# Recognizing the strands and loop of Rpp29 with an antibody Fv

The surface covered by this antibody is a patch of β-strands and a short connecting loop on Rpp29, a protein subunit of ribonuclease P from Vulcanisaeta. It presents phenylalanine, isoleucine and leucine side chains, with threonine and serine hydroxyls in and beside the loop.

Target sequence: MSKPLLFKFIETVNCRNKSLNGVSGIVIDETAKTVKVLTLTGSIKVIIKEDCWFYVNINNCTYLVNGRKLILKGGKGKFLNS

Starting Fv: VH: QVQLQESGPGLVKPSETLSLTCTVSGFLDIYDIYHWVRQAPGKGLEWLGVIFVVGYASYNTPFTSRLTISVDTSKNQFSLKLSSVTAADTAVYYCARVEDETLLHWGQGTLVTVSS VL: EIVLTQSPDFQSVTPKEKVTITCRASQSVSNYLHWYQQKPDQSPKLLIKHATTLQSGIPSRFSGSGSGTDFTLTINSLEAEDAATYYCQQSRATPTTFGQGTKLEIK

Predicted starting complex, target first:
């Protein structure tokens, strides 16, 4: 129901697994703890939210968010202190 | 098989806006990804930007202030607008579709000349 | 931005001989390096994807090797139809970039 990152452009940074740094693309699915990202080259990556920080593009603004803060609790998540 | 066709005016005056359309045979899948690439006469390939059919576009850094890429799914088209053109923008313009993580399908290209 | 430098810029080659073209990346692209062929007045055509995988329909005389920063396209036993310009492309990082091209001519 609530998928706040769906169809948002994101880029991973400072990941626990360094090979996952710099994954950028459009979120095509979201669970409480994961995002599925369609990258610019058409590959699909599943990223565990708590493992990375994320740049998230919303309305032409880019926000840097700790992925732990993107874990959905009660069906909603917040990207930044609003 | 997917076929791509670029179209638009072949001649554009300096300082005006270059406007091109890429028409896709068949339909635009919402998970498809398309690129624009250009090639100045006698020169190499230059990446301009990408559009996700779902509605996101991203541009190469030198073009971020002048370039707009958009999609019209009702017409199976996506378009490129490049403002404030100069002679340096004279090139063959290609659209291409991503498949197998590469630019597998290319249009035939269309030459745009910027001249007074 | 990841710069790809191809070598040589130009090569004139005798039919049936082996041709080697190199591509060097300014930083690692892992195996996200692809090779294209472009004949005069034609659009680019994919030859090799992910450094080593031959695209369907491409003759087996073409092969690719390398990983990281150093990559090679090989044409084993050159044919007249292989006269073209060859480009490498990296898809590891945005913006995606192309090498400057290597033009092959047949003697």
């Amino acid at each position: 129901m609530s998928k706040p990152l769906l169809f948002k452009f994101i880029e991973t940074v400072n990941c626990r697994n360094k090979s996952l740094n710099g994954v950028s693309g459009i979120v095509i699915d979201e669970t409480a703890k994961t995002v599925k990202v369609l990258t610019l080259t058409g590959s699909i990556k599943v990223i565990i939210k708590e493992d990375c920080w994320f740049y998230v593009n919303i309305n032409n603004c880019t926000y840097l968010v700790n992925g732990r803060k993107l874990i959905l609790k009660g069906g909603k998540g917040k990207f930044l202190n609003s | 098989q997917v076929q791509l066709q670029e179209s638009g005016p072949g001649l554009v005056k300096p300082s005006e806006t270059l406007s091109l359309t890429c028409t896709v045979s068949g339909f635009l899948d919402i998970y498809d990804i398309y690129h624009w690439v250009r090639q100045a006469p006698g020169k190499g390939l230059e990446w301009l930007g990408v559009i996700f059919v779902v509605g996101y576009a991203s541009y190469n850094t030198p073009f971020t202030s002048r370039l707009t890429i958009s999609v019209d799914t009702s017409k199976n088209q996506f378009s490129l607008k490049l403002s404030s053109v100069t002679a340096a923008d004279t090139a063959v313009y290609y659209c291409a579709r991503v498949e197998d993580e590469t630019l597998l399908h290319w249009g035939q290209g269309t030459l745009v000349t910027v001249s007074s | 931005e990841i710069v790809l430098t191809q070598s040589p810029d130009f090569q004139s080659v005798t039919p049936k001989e082996k041709v080697t073209i190199t591509c060097r990346a300014s930083q690692s692209v892992s195996n996200y390096l692809h090779w294209y062929q472009q004949k005069p007045d034609q659009s680019p055509k994919l030859l090799i994807k992910h450094a080593t995988t031959l695209q369907s329909g491409i003759p087996s005389r073409f092969s690719g090797s390398g990983s990281g920063t150093d990559f090679t396209l090989t044409i084993n036993s050159l044919e007249a139809e292989d006269a073209a310009t060859y480009y490498c492309q990296q898809s590891r990082a945005t913006p995606t970039t192309f090498g400057q091209g290597t033009k092959l001519e047949i003697k």

Antibody residues carry the prefix H: for the heavy chain or L: for the light chain, and are numbered sequentially along each chain. Target residues have no prefix. All structures here are computer models, and every effect on binding is predicted by scoring them, not measured.

In the starting model, the heavy chain's first and second binding loops, CDR-H1 and CDR-H2, cover F7, F9, I26, I28 and L38 through L40. CDR-H3 meets T41 and S43, while the light chain's CDR-L3 meets L40 and T41. Each round compares one replacement with the reference, the best design up to that point.

## CDR-H2 and the light-chain rim

Round 1 makes the replacement H:Y56M, at a tyrosine that rests against F9 and I26. The variant ranks about level with the reference and is not kept. Methionine holds on to I26 but leaves F9, which H:S58 now touches. A long, flexible nonpolar side chain appears able to stand in for the ring.

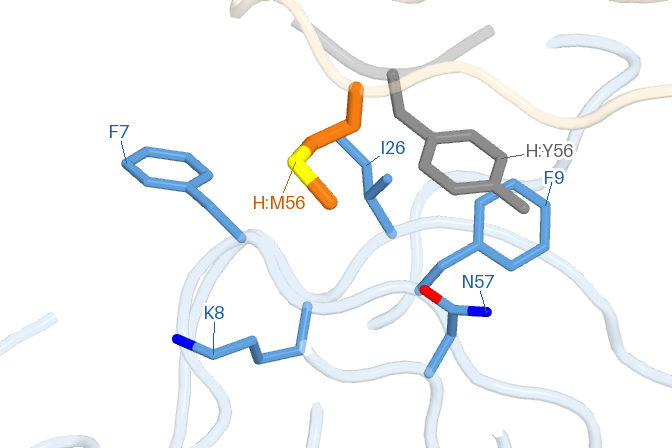
H:Y56M, with the old side chain in gray, the new one in orange, and target residues including F7, F9 and I26 in blue. In every panel, a dashed line is a polar contact in that particular model; the description keeps to bonds found in a majority of the models.

In round 2, H:F52R puts arginine in place of a phenylalanine that lies across I26, L38, T39 and L40. Predicted binding is far weaker, and phenylalanine stays. The model gives no reliable placement for the complex, so new contacts cannot be described. A likely cause is the cost of burying a charge among mostly nonpolar neighbors.

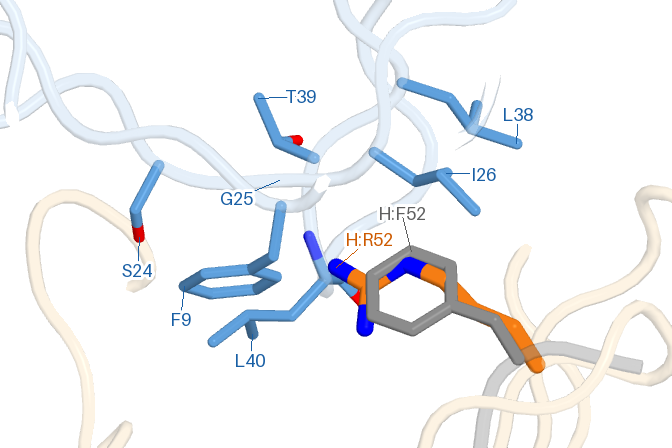
H:F52R beside target residues I26, L38, T39 and L40.

Round 3 tests L:R92K, where arginine only grazes S19 and N21. The score is essentially unchanged, and so the reference stands. Lysine makes no lasting contact with the target, which suggests that the choice between these positive side chains matters little at the rim.

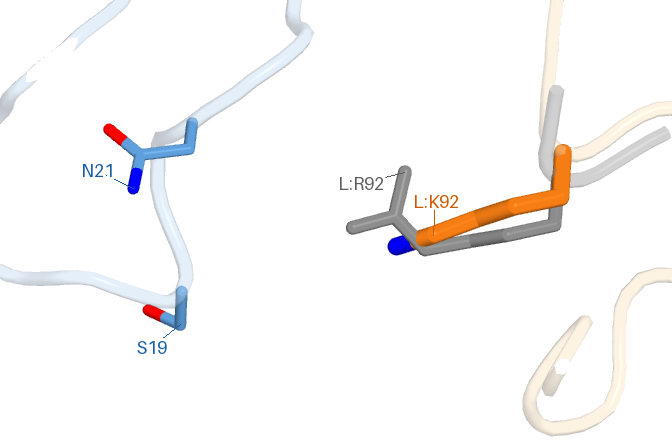
L:R92K with target residues S19 and N21.

Round 4, H:V54I, adds a carbon to a valine that leans on F7. The variant is predicted to bind about as well as the reference and is set aside. Isoleucine still meets F7, while elsewhere the hydrogen bond from H:H35 to the L40 backbone disappears. Either branched side chain seems adequate against this aromatic ring.

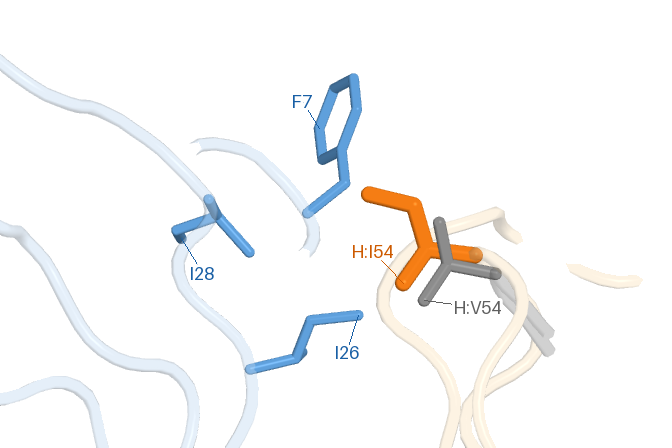
H:V54I near target residues F7, I26 and I28.

In round 5, H:V50K exchanges a valine in contact with L40 for lysine. It scores far below the reference and is dropped. No dependable bound arrangement emerges. Lysine is both longer and charged, and either property could be hard to accommodate beside the target leucine.

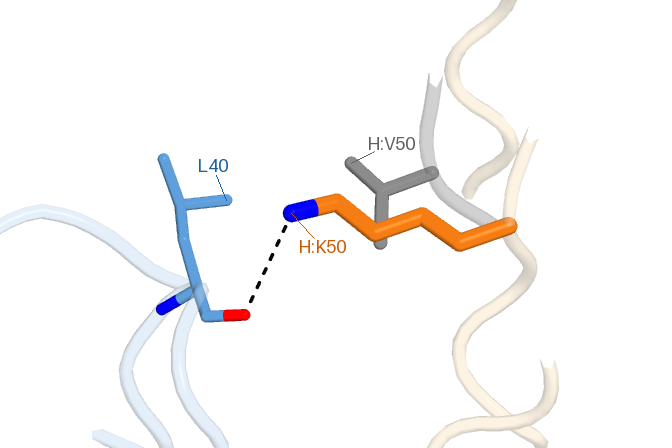
H:V50K and target residue L40.

Round 6 tries H:F52G, removing the side chain that spans I26, L38, T39 and L40. This variant ranks lower, so the ring is retained. The model cannot place the antibody with confidence. Glycine probably leaves a gap over the nonpolar patch and may loosen the loop, which implies that the ring contributes more than an absence of charge.

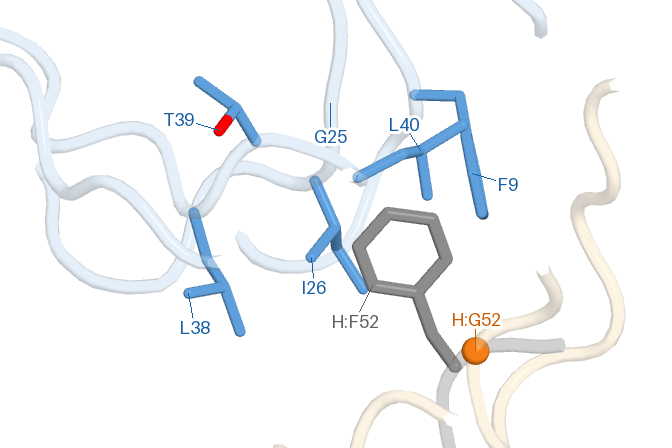
H:F52G among target residues I26, L38, T39 and L40.

## CDR-H1 against L38 and L40

Round 7 introduces H:I33E at an isoleucine that sits against L38 and L40. The design is predicted to bind worse and is not carried forward. Its binding geometry is uncertain, but a carboxylate would presumably give up water here and get little in return from the leucines.

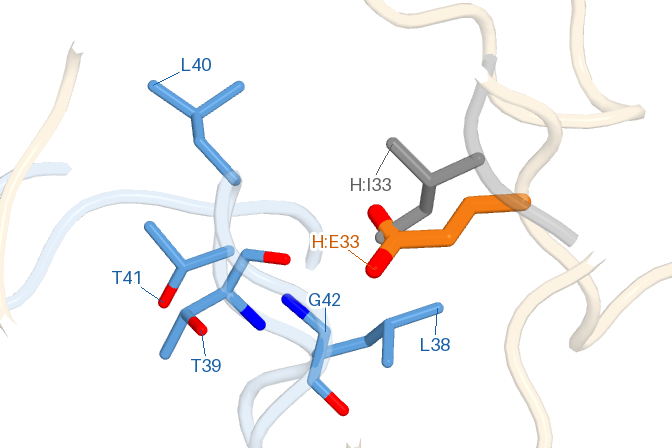
H:I33E alongside the target segment from L38 to G42.

Round 8 replaces the same isoleucine, with its contacts to L38 and L40, through H:I33Y. The result is far inferior by the score, and isoleucine remains. Again there is no trustworthy model of the complex. Tyrosine is uncharged but much larger, so crowding is a plausible explanation.

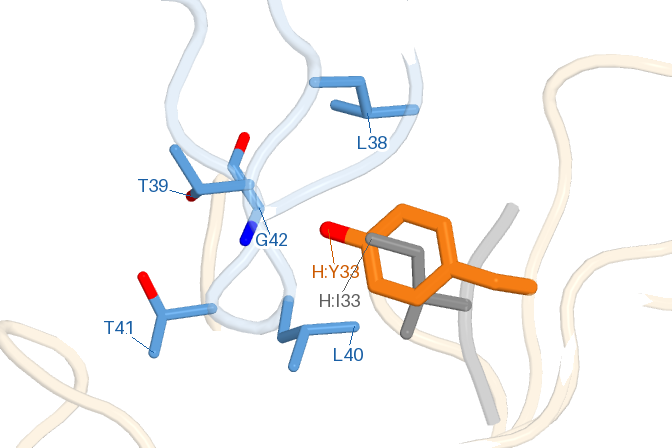
H:I33Y with target residues L38, T39, L40, T41 and G42.

## CDR-L3 and CDR-H3 around T41

In round 9, L:S91N changes a serine that touches T41 to asparagine. Predicted binding is stronger, and the variant becomes the reference. Asparagine also lies against T41, and H:E101 gains a hydrogen bond to that threonine. Meanwhile H:H35 loses its hydrogen bond to the L40 backbone, H:V98 eases away from T41, and L:T94 loses its contact with L40. The larger amide may shift the target loop into a better polar fit, although the mixed gains and losses leave the cause open.

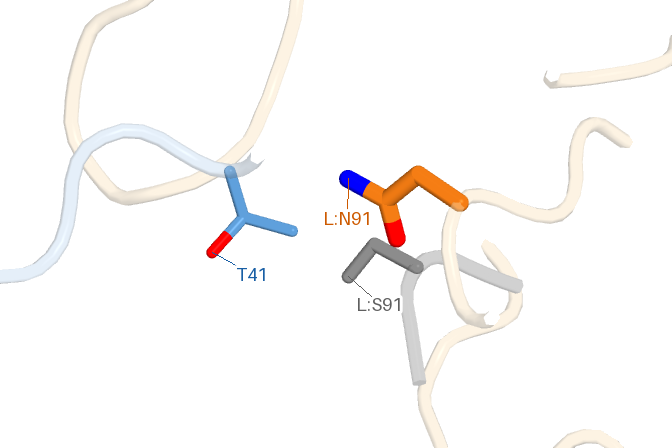
L:S91N next to target residue T41.

Round 10 applies H:V98T to a valine that now only brushes T41 and G42. The variant scores above the reference and takes its place, carrying L:S91N with it. Threonine touches the same residues just as lightly, but H:I33 extends its contacts to T41 and G42. Exchanging a methyl for a hydroxyl preserves the shape and may better suit this polar loop, letting it settle against the isoleucine.

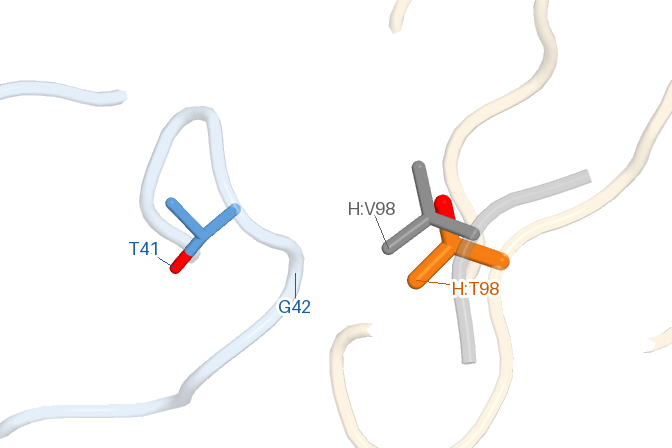
H:V98T near target residues T41 and G42.

## The heavy chain over I26 and L38

Round 11 makes H:Y56T, at the tyrosine covering F9 and I26. The design ranks far lower, and tyrosine is kept. Threonine touches I26 and forms a hydrogen bond to the F7 backbone. H:F52 and H:S58 pick up F9, and H:V50 meets L40, but H:I33 loses T41 and G42, and H:V54 loses a contact it has with I26 in the reference.

Methionine also gives up F9, without penalty in an earlier reference, so that loss alone is an unlikely explanation. More probably, the short, polar threonine supplies too little nonpolar bulk and the interface shifts, at a cost the new hydrogen bond does not repay.

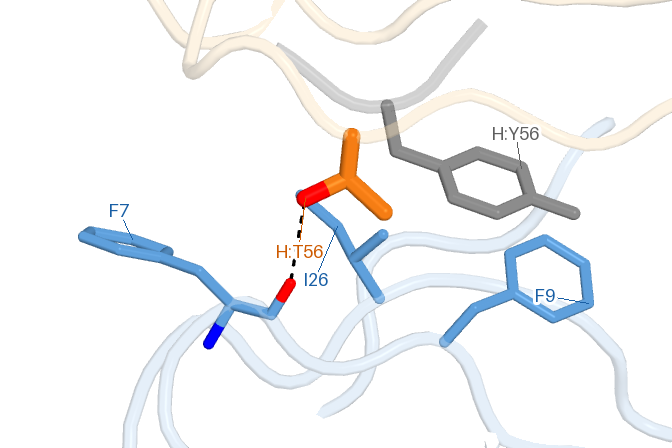
H:Y56T with target residues F7, F9 and I26.

In round 12, H:I33W places tryptophan where isoleucine contacts L38, T41 and G42. It is predicted to bind far worse and is discarded. The model finds no convincing way to dock it. Together with the tyrosine and glutamate results, this points to a snug site suited to a medium-sized nonpolar side chain.

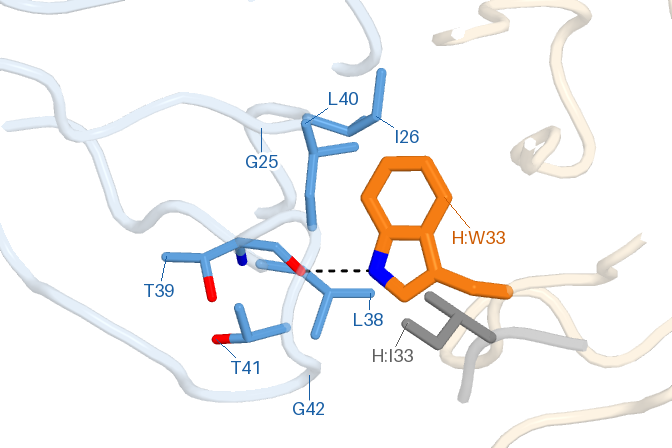
H:I33W beside target residues I26 and L38 through G42.

Round 13, H:F52I, substitutes a branched aliphatic group for the ring over I26, L38, T39 and L40. The variant scores far below the reference, which stays in place. Isoleucine reaches I26 and L40 but misses L38 and T39. H:Y56 gains L40, while H:I33 loses T41 and G42.

Nonpolar character alone appears insufficient, and the breadth of the flat ring probably matters. Size does not simply order the results, however, since glycine carries a milder penalty against its own reference.

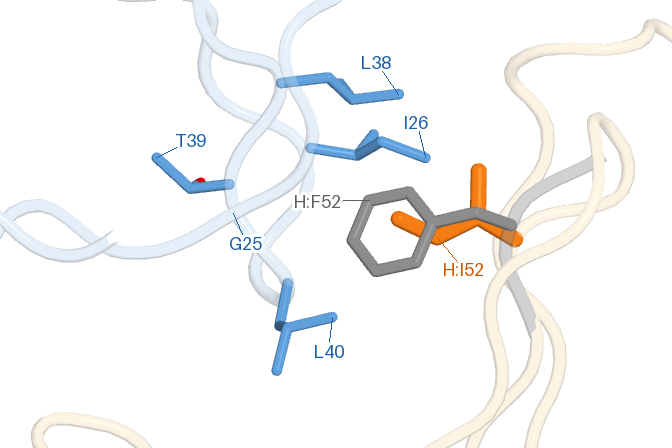
H:F52I facing target residues I26, L38, T39 and L40.

## The edges of the footprint

Round 14 reverses a charge with H:D32K, at an aspartate in marginal contact with L38. The variant is superior by the score and becomes the reference, with L:S91N/H:V98T retained. Lysine is equally marginal against L38, and the contacts do not explain the gain. Longer-range electrostatics or an effect on the shape of CDR-H1 is possible.

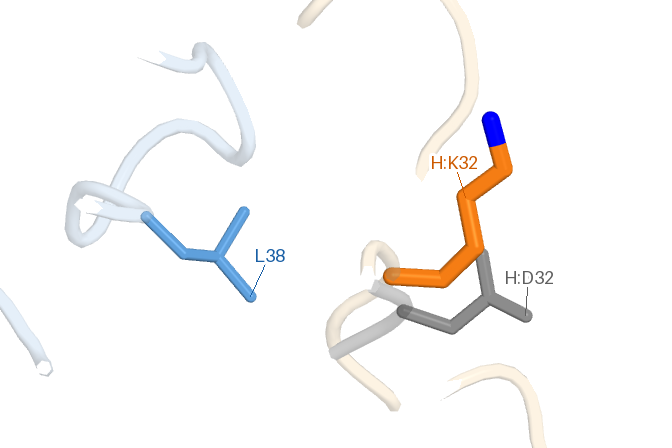
H:D32K and target residue L38.

In round 15, L:Y32Q alters a tyrosine that has no persistent contact with the target. Predicted binding is about the same, and the replacement is not adopted. Glutamine likewise fails to engage the target. H:E101 gains a hydrogen bond to S43, apparently without net benefit.

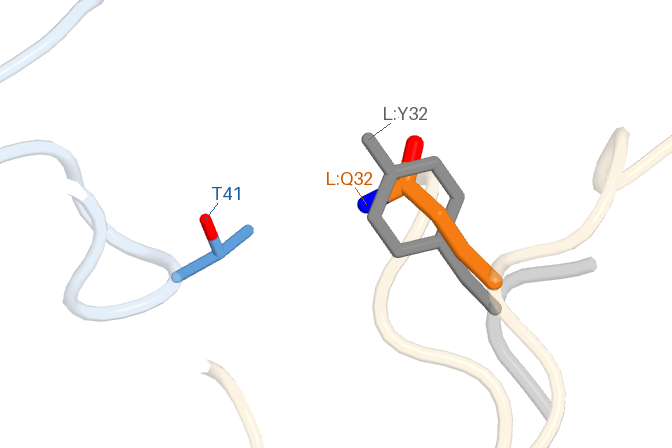
L:Y32Q shown with target residue T41.

Round 16 tests H:S58F, at a serine that just skims L40. The design ranks alongside the reference, so serine stays. Phenylalanine settles against F9 and L40, but the added contact may be offset by the cost of fitting a large ring there.

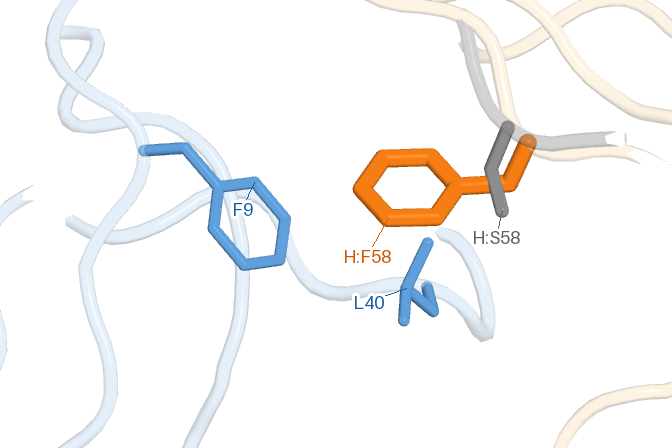
H:S58F near target residues F9 and L40.

## The interface as a whole

The highest-ranked design is the reference from round 14, H:D32K/H:V98T/L:S91N. It is predicted to bind far better than the starting Fv, and its interface is modelled with confidence.

Final Fv: VH: QVQLQESGPGLVKPSETLSLTCTVSGFLDIYKIYHWVRQAPGKGLEWLGVIFVVGYASYNTPFTSRLTISVDTSKNQFSLKLSSVTAADTAVYYCARTEDETLLHWGQGTLVTVSS VL: EIVLTQSPDFQSVTPKEKVTITCRASQSVSNYLHWYQQKPDQSPKLLIKHATTLQSGIPSRFSGSGSGTDFTLTINSLEAEDAATYYCQQNRATPTTFGQGTKLEIK

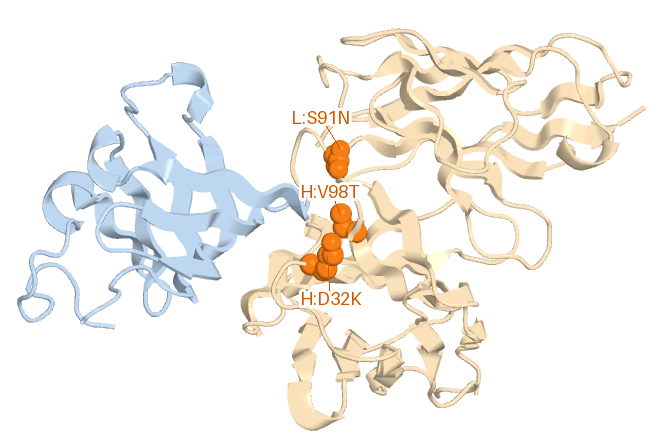
The whole final complex, with the target in pale blue, the binder in pale orange, and the side chains that differ from the start as orange spheres.

The predictions favor a closely fitted nonpolar center on this surface: phenylalanine at H:52 across I26 and L38 through L40, and isoleucine at H:33 against L38 and L40 through G42. H:56 suits a sizeable, largely nonpolar side chain, tyrosine or methionine, over I26. H:54 accepts valine or isoleucine against F7, and valine is preferred to lysine at H:50. H:I30 on F7 and H:Y31 on I28 and I44 complete the cover, though neither is varied here.

Around T41, the predictions favor compact polar residues, asparagine at L:91 and threonine at H:98, with H:E101 supplying a hydrogen bond. At the edge, lysine is favored over aspartate at H:32 for reasons that remain unclear.

The changes to avoid, by these predictions, are charges facing the patch around L38 and L40, large aromatics at H:33, loss of the ring at H:52, and a short polar residue at H:56. An extra contact or hydrogen bond does not by itself strengthen predicted binding, so each is best judged by how the rest of the interface responds.